The target is DUF2812 domain-containing protein.

Target sequence: MNDIVFTLEFDDIYSNDRANKYLQKGWKLLHVGTKLVNSDEPADYETSYVVGANAEQYAEYQKEQEKIKSVEQDIEDWFDNN

Starting antibody Fv, with VH and VL each numbered sequentially: VH: QVQLVQSGAEVKKPGASVKVSCKASGYTFDIFTIHWVRQAPGQGLEWMGYIVVFLGTTGYNEKFKGKATMTSDTSASTAYMELSSLRSDDTAVYYCARISYRNNTVMAYWGQGTTVTVSS VL: DIVMTQSPSTLSASVGDRVTITCKASQSISKRLAWYQQKPGKAPKLLISDASTLQSGVPSRFSGSGSGTEFTLTISSLQPDDFATYFCQQYKSLPLTFGQGTKLEIK

In silico complex, binder last:
Amino acid sequence: MNDIVFTLEFDDIYSNDRANKYLQKGWKLLHVGTKLVNSDEPADYETSYVVGANAEQYAEYQKEQEKIKSVEQDIEDWFDNN
Amino acid sequence: QVQLVQSGAEVKKPGASVKVSCKASGYTFDIFTIHWVRQAPGQGLEWMGYIVVFLGTTGYNEKFKGKATMTSDTSASTAYMELSSLRSDDTAVYYCARISYRNNTVMAYWGQGTTVTVSS
Amino acid sequence: DIVMTQSPSTLSASVGDRVTITCKASQSISKRLAWYQQKPGKAPKLLISDASTLQSGVPSRFSGSGSGTEFTLTISSLQPDDFATYFCQQYKSLPLTFGQGTKLEIK
């Protein structure tokens, strides 16, 4: 807990699988719960997972995300310009 | 340039199996979930399941449990779906699809489809 | 399973028309709805996610709206390229389900 410097929350249909991806990388499971998504009627709930990273894990995460973002932004820019 | 190139059309007899391949290029293969969707002739779209490539875990539509097996080979950047014990009502076009980067659930990039025909 | 019902099943229209297709969910799906376009012999193409967000490269004449159980896809000025079948899809819960489709035909 004291070495956690970054968190991610997953609340979609893959939330368990996405949390497991980071648990496999050594991130810590911080929370599993039910989340009210929409208070309109009928009320709308989802399961939420929160995982936490230490500084080293966060640095690796940032590198991976920057690489993915660069590739995916180039793909989207191509589609927008053609 | 995301591309998903599927294996060619197959004609099978009832009781046979078929393995459809979906080769990905233009992105980092193992970080994006692959979905499989089928479309019978003249019919709508039917979701079959997904594979979380990084983990090798799957989520199947209950209708296709025991019928479909979804796997992947990261070294080949390829997802597979095997259909077993084929019946004539398995005749359909089978699509693979990669999720969107910006919305990790919607199917943003699709293969060209693989026609599987099951006839006696 | 969440049942997605589209209306109409078939729609005839002319180039330049404003077209609206409706999709109804059997229970609330919040805004977790996508729209796809499919032409004969081709794979579906994602148009809209989150009920109203256009995918990159999709013309601005397409728009989506709705939340909860009722959703619409609108084409503000129909073009020849827009004659196709349109599917809605919910991704709130498994199994993922599509509407039965709406075929948009030239009048």

All structures and binding changes here are computed rather than measured, by a model that scores predicted interfaces.

Design 1 changes L to I at VH position 55, in CDR-H2, and predicted binding is essentially unchanged. Leucine rests against target D17, while isoleucine keeps that contact and also reaches target Q24. Either branched hydrocarbon seems to suit this helical surface. The starting design remains the baseline.

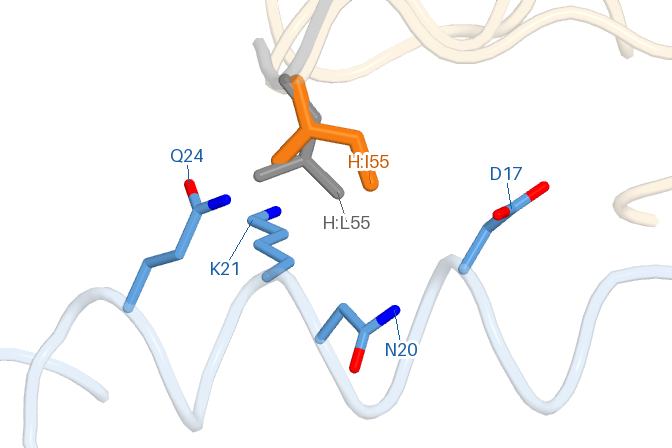
L to I at VH position 55, with the old side chain gray, the new one orange, and target D17, N20, K21 and Q24 blue. Only one of the repeated predictions is pictured each time, with dashes for its possible hydrogen bonds; some don't hold up in repeat predictions, and the text doesn't count them.

Design 2 combines R to Y at VL position 32 with K to N at VL position 92, and the modelled interface deteriorates sharply. In the baseline, VL R32 forms a salt bridge with target E46, and VL K92 with target D44 and E46. The variant cannot be placed reliably. Removing both positive charges from an acidic patch is a plausible cause, but the two effects cannot be separated.

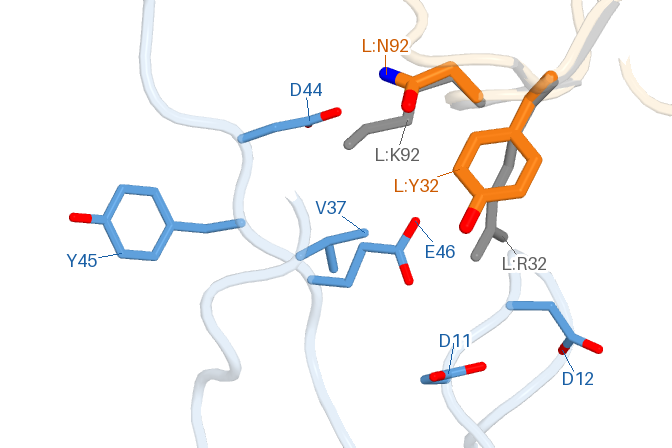
R to Y at VL position 32 and K to N at VL position 92, overlaid on the baseline pose near target D44 and E46.

In design 3, N to Y at VH position 104, in CDR-H3, is computed to be favorable. Asparagine only grazes target D12, Y14 and R18, whereas tyrosine packs against R18, probably because its ring offers a broad face to the arginine. VH T105 also gains packing with target D12, and VL K92 with target E46. This design becomes the baseline.

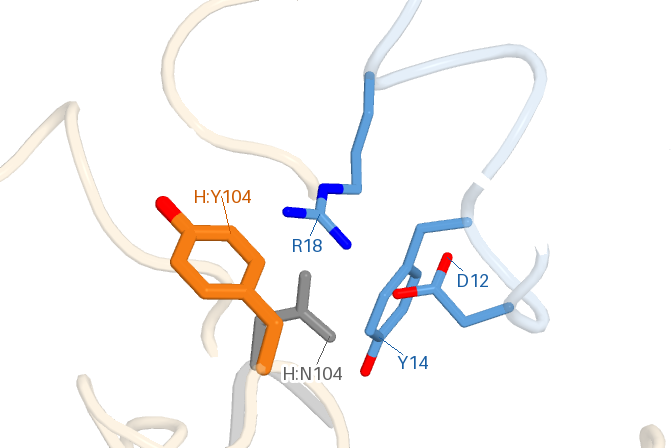
N to Y at VH position 104, beside target D12, Y14 and R18.

Design 4 changes R to V at VL position 32, in CDR-L1, and predicted binding is weaker. Arginine hydrogen-bonds to the backbone of target D11 and lies against target E46 in a salt bridge. Valine makes no lasting contact, and the packing just gained by VH T105 and VL K92 disappears. A short, uncharged side chain appears poorly matched to this acidic region.

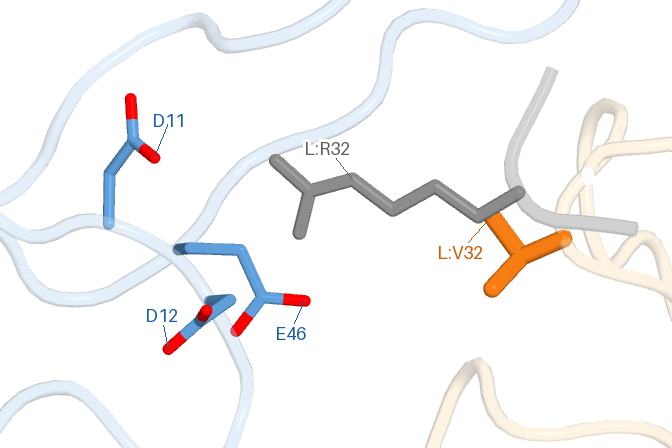
R to V at VL position 32, near target D11, D12 and E46.

Design 5, Y to Q at VH position 101 in CDR-H3, is far inferior by the score. Tyrosine lies across I68, K69 and E72 of a target helix. With glutamine, the model finds no dependable pose, which suggests that a slender polar side chain cannot replace the ring's packing surface.

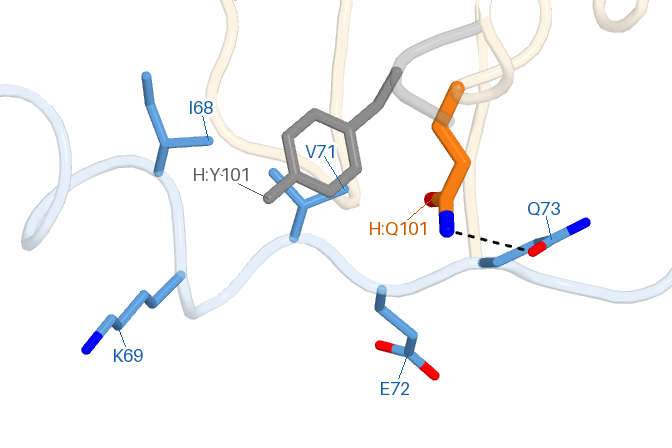
Y to Q at VH position 101, with target I68, K69 and E72.

Design 6 pairs R to L at VH position 102 with Y to N at VH position 104, and predicted binding is much weaker. VH R102 hydrogen-bonds to target Q73 and forms a salt bridge with target E76, neither of which a leucine side chain can do. The other edit removes the ring beside target R18. The resulting pose is uncertain, and since asparagine is already the poorer option at 104, the cost of leucine alone is unknown.

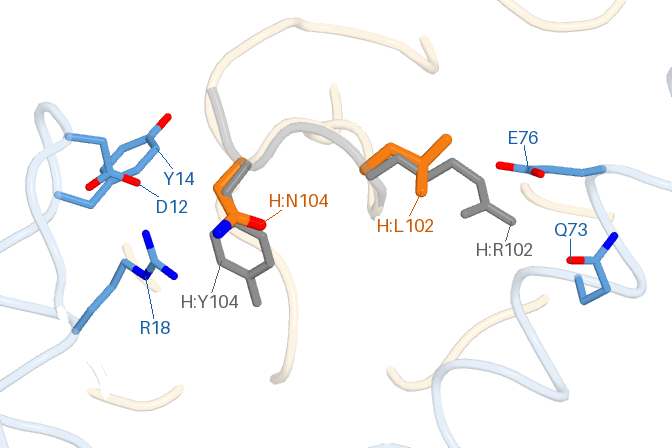
R to L at VH position 102 and Y to N at VH position 104, with target R18, Q73 and E76.

Design 7 combines I to V at VH position 31, in CDR-H1, with R to K at VL position 32, and the modelled interface improves. Valine keeps isoleucine's contact with target I68. Lysine gives up arginine's contacts with target D11 and E46, and packing is lost between VH T105 and target D12 and between VL K92 and target E46. However, VL S28 now meets target P42, while VL S30 and S67 hydrogen-bond to target N38 and D40, respectively.

Unlike valine in design 4, lysine preserves the positive charge, which may matter more than a particular salt bridge. Neither edit can be credited alone, and both enter the baseline.

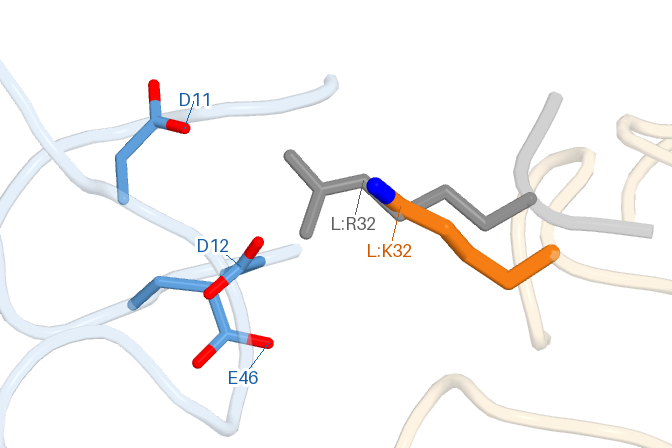
R to K at VL position 32, near target D11, D12 and E46.

Design 8, M to I at VH position 107 in CDR-H3, is superior by the score. Neither residue touches the target consistently, so the effect is presumably indirect, perhaps through loop shape. VH T105 regains target D12 and VL L94 reaches target Y14, while the VL S28 and S67 contacts vanish. The baseline now includes VH I107.

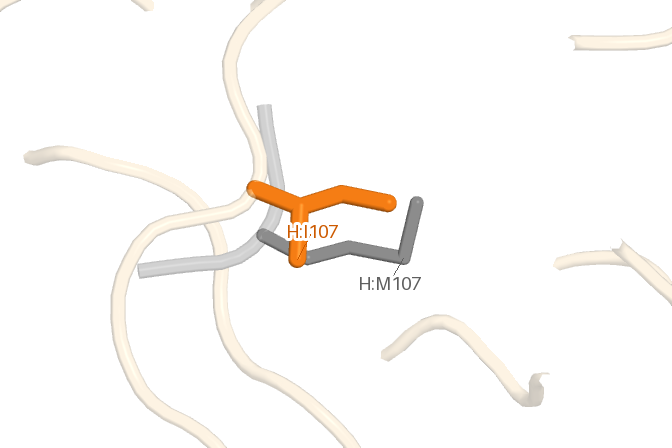
M to I at VH position 107, with no target residue close enough to draw.

In design 9, F to N at VH position 54, in CDR-H2, is computed to be unfavorable. Phenylalanine packs against target K21 and K25, whereas asparagine only brushes target K21 and Q24. VH L55 also loses target D17, and gains elsewhere do not compensate. The long hydrocarbon stems of the lysines probably favor a large nonpolar partner.

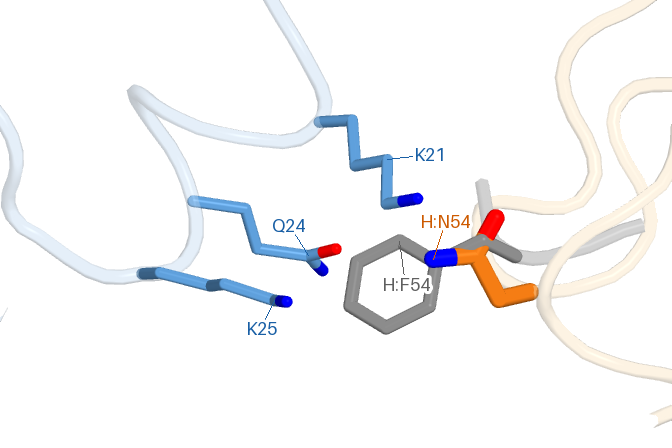
F to N at VH position 54, beside target K21, Q24 and K25.

Design 10 changes Y to T at VH position 109, in CDR-H3, and the modelled interface deteriorates greatly. Tyrosine covers target I75 and F79, a hydrophobic patch that threonine seems too short to reach. VH Y104 also loses target R18, and VL L94 loses target Y14. New hydrogen bonds from VH H35 and T105 to target Y14 do not offset these losses.

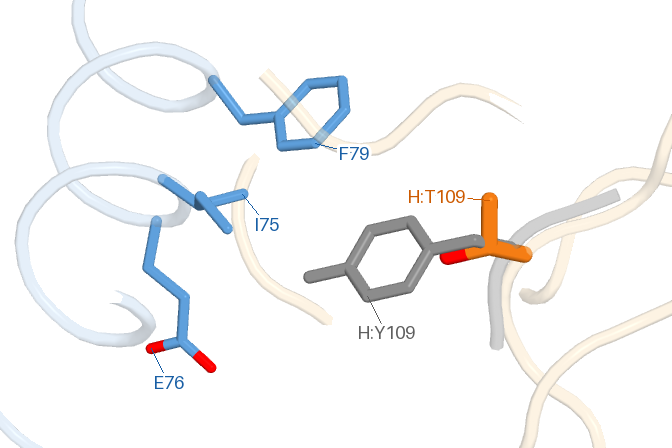
Y to T at VH position 109, with target I75, E76 and F79.

With Y to E at VH position 101, design 11 has much weaker predicted binding. The ring that spans target I68, K69 and E72 is gone, and no reliable pose emerges. Repulsion from target E72 could contribute, but neutral glutamine also fares badly, so lost packing is the simpler shared explanation.

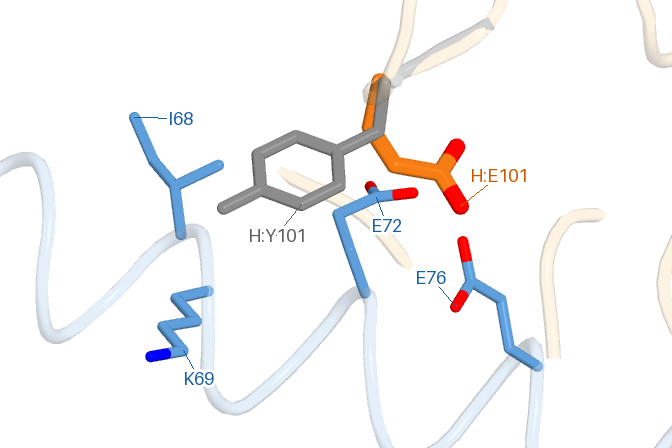
Y to E at VH position 101, overlaid on the baseline pose near target I68, K69, E72 and E76.

Design 12 joins V to G at VH position 31 with Y to D at VH position 104 and is computed to be highly unfavorable. Glycine loses the contact with target I68. Aspartate trades packing against target Y14 and R18 for a salt bridge with R18, but also brings its negative charge close to target D12. Lost packing and repulsion may both matter, and neither edit is tested alone.

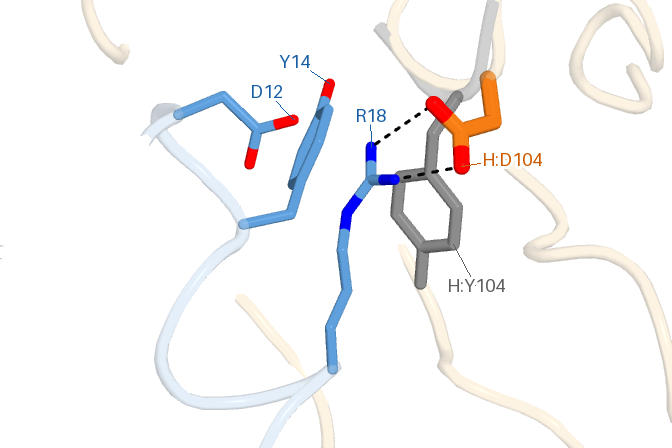
Y to D at VH position 104, beside target D12, Y14 and R18.

Design 13 combines F to R at VH position 32 with S to N at VL position 30 and is far inferior by the score. In the baseline, VH F32 leans on target E72 and VL S30 hydrogen-bonds to target N38. Arginine could in principle pair with glutamate, and asparagine can form hydrogen bonds, but the variant has no trustworthy pose to show which edit is responsible.

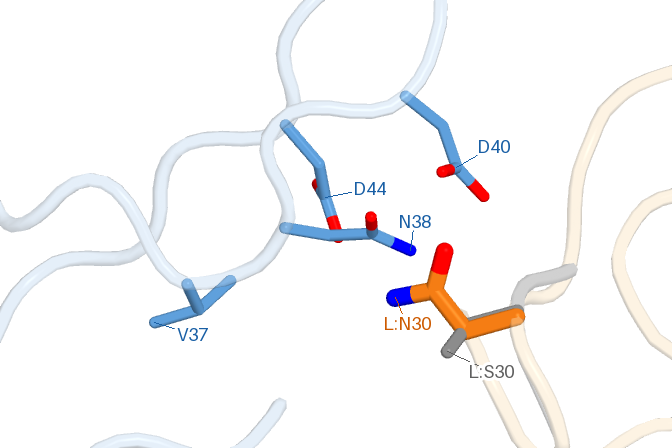
S to N at VL position 30, overlaid on the baseline pose near target V37, N38, D40 and D44.

Design 14 changes L to I at VL position 94, in CDR-L3, and the modelled interface deteriorates. Leucine touches both I13 and Y14 in a target loop, whereas isoleucine retains only I13. Because the side chains are isomers, the position of the branch probably matters more than size.

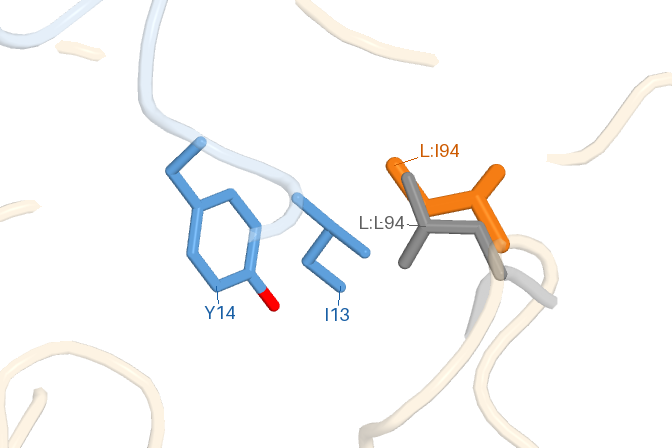
L to I at VL position 94, with target I13 and Y14.

Design 15 pairs R to K at VH position 98 with Y to T at VH position 109, and predicted binding is much weaker. The original CDR-H3 residues supply a salt bridge to target E72 and packing against target I75 and F79, respectively. The variant's placement is uncertain. Threonine alone is very costly in design 10, so this result says little about lysine.

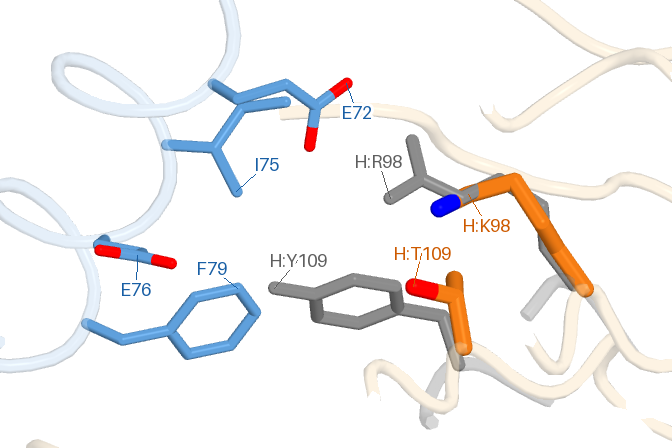
R to K at VH position 98 and Y to T at VH position 109, overlaid on the baseline pose near target E72, I75 and F79.

In design 16, T to A at VH position 58, in CDR-H2, is computed to be roughly neutral. Neither side chain holds a contact with the target, which may explain the tolerance. The baseline keeps threonine.

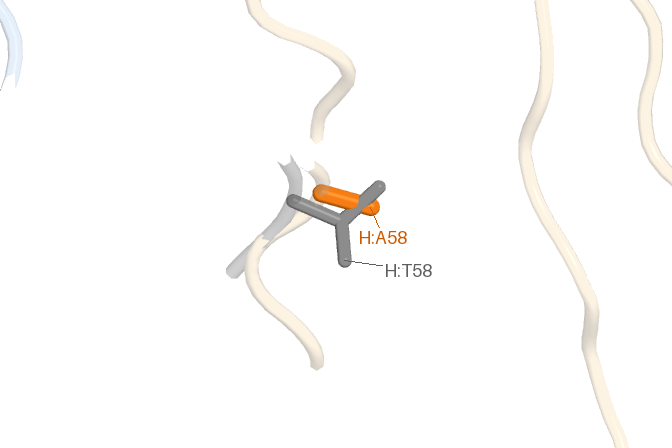
T to A at VH position 58, with no target residue near enough to show.

Design 17, Y to F at VH position 109, is about level by the score. Phenylalanine preserves the packing against target I75 and F79, although VH L55 loses target D17. Set beside the threonine result, this suggests that the ring matters and the hydroxyl is dispensable. The baseline keeps tyrosine.

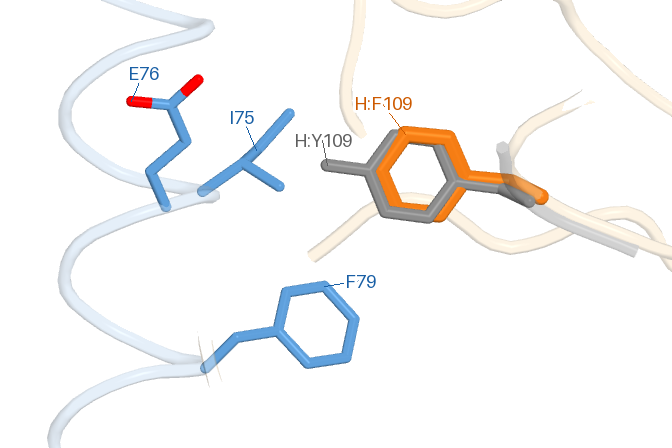
Y to F at VH position 109, with target I75, E76 and F79.

The best overall is design 8, which carries VH V31, Y104 and I107 together with VL K32. Its interface is modelled with confidence, and its predicted binding is much stronger than that of the starting design.

Final sequence: VH: QVQLVQSGAEVKKPGASVKVSCKASGYTFDVFTIHWVRQAPGQGLEWMGYIVVFLGTTGYNEKFKGKATMTSDTSASTAYMELSSLRSDDTAVYYCARISYRNYTVIAYWGQGTTVTVSS VL: DIVMTQSPSTLSASVGDRVTITCKASQSISKKLAWYQQKPGKAPKLLISDASTLQSGVPSRFSGSGSGTEFTLTISSLQPDDFATYFCQQYKSLPLTFGQGTKLEIK

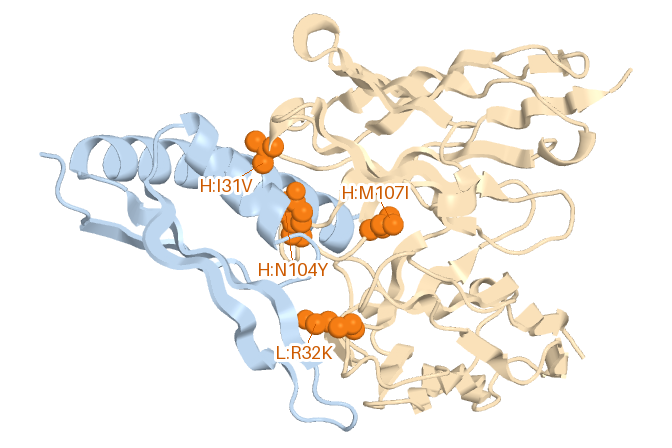
The final complex, with the target pale blue, the binder pale orange and the side chains that differ from the start as orange spheres.

Against this target, the predictions favor aromatic packing supported by positive charge. Rings are preferred at VH 101, against target I68, K69 and E72; at VH 109, against target I75 and F79; at VH 104, against target Y14 and R18; and at VH 54, against target K21 and K25. Leucine suits VL 94, beside target I13 and Y14, and isoleucine at VH 107 appears to help indirectly.

The best model pairs VH R98, VH R102 and VL K92 with target E72, E76 and D44, respectively, although their individual contributions are not isolated. A basic residue also seems preferable at VL 32. The predictions argue against replacing the rings with smaller polar or acidic side chains, stripping positive charge from beside the target's acidic patches, and treating leucine and isoleucine as interchangeable at VL 94.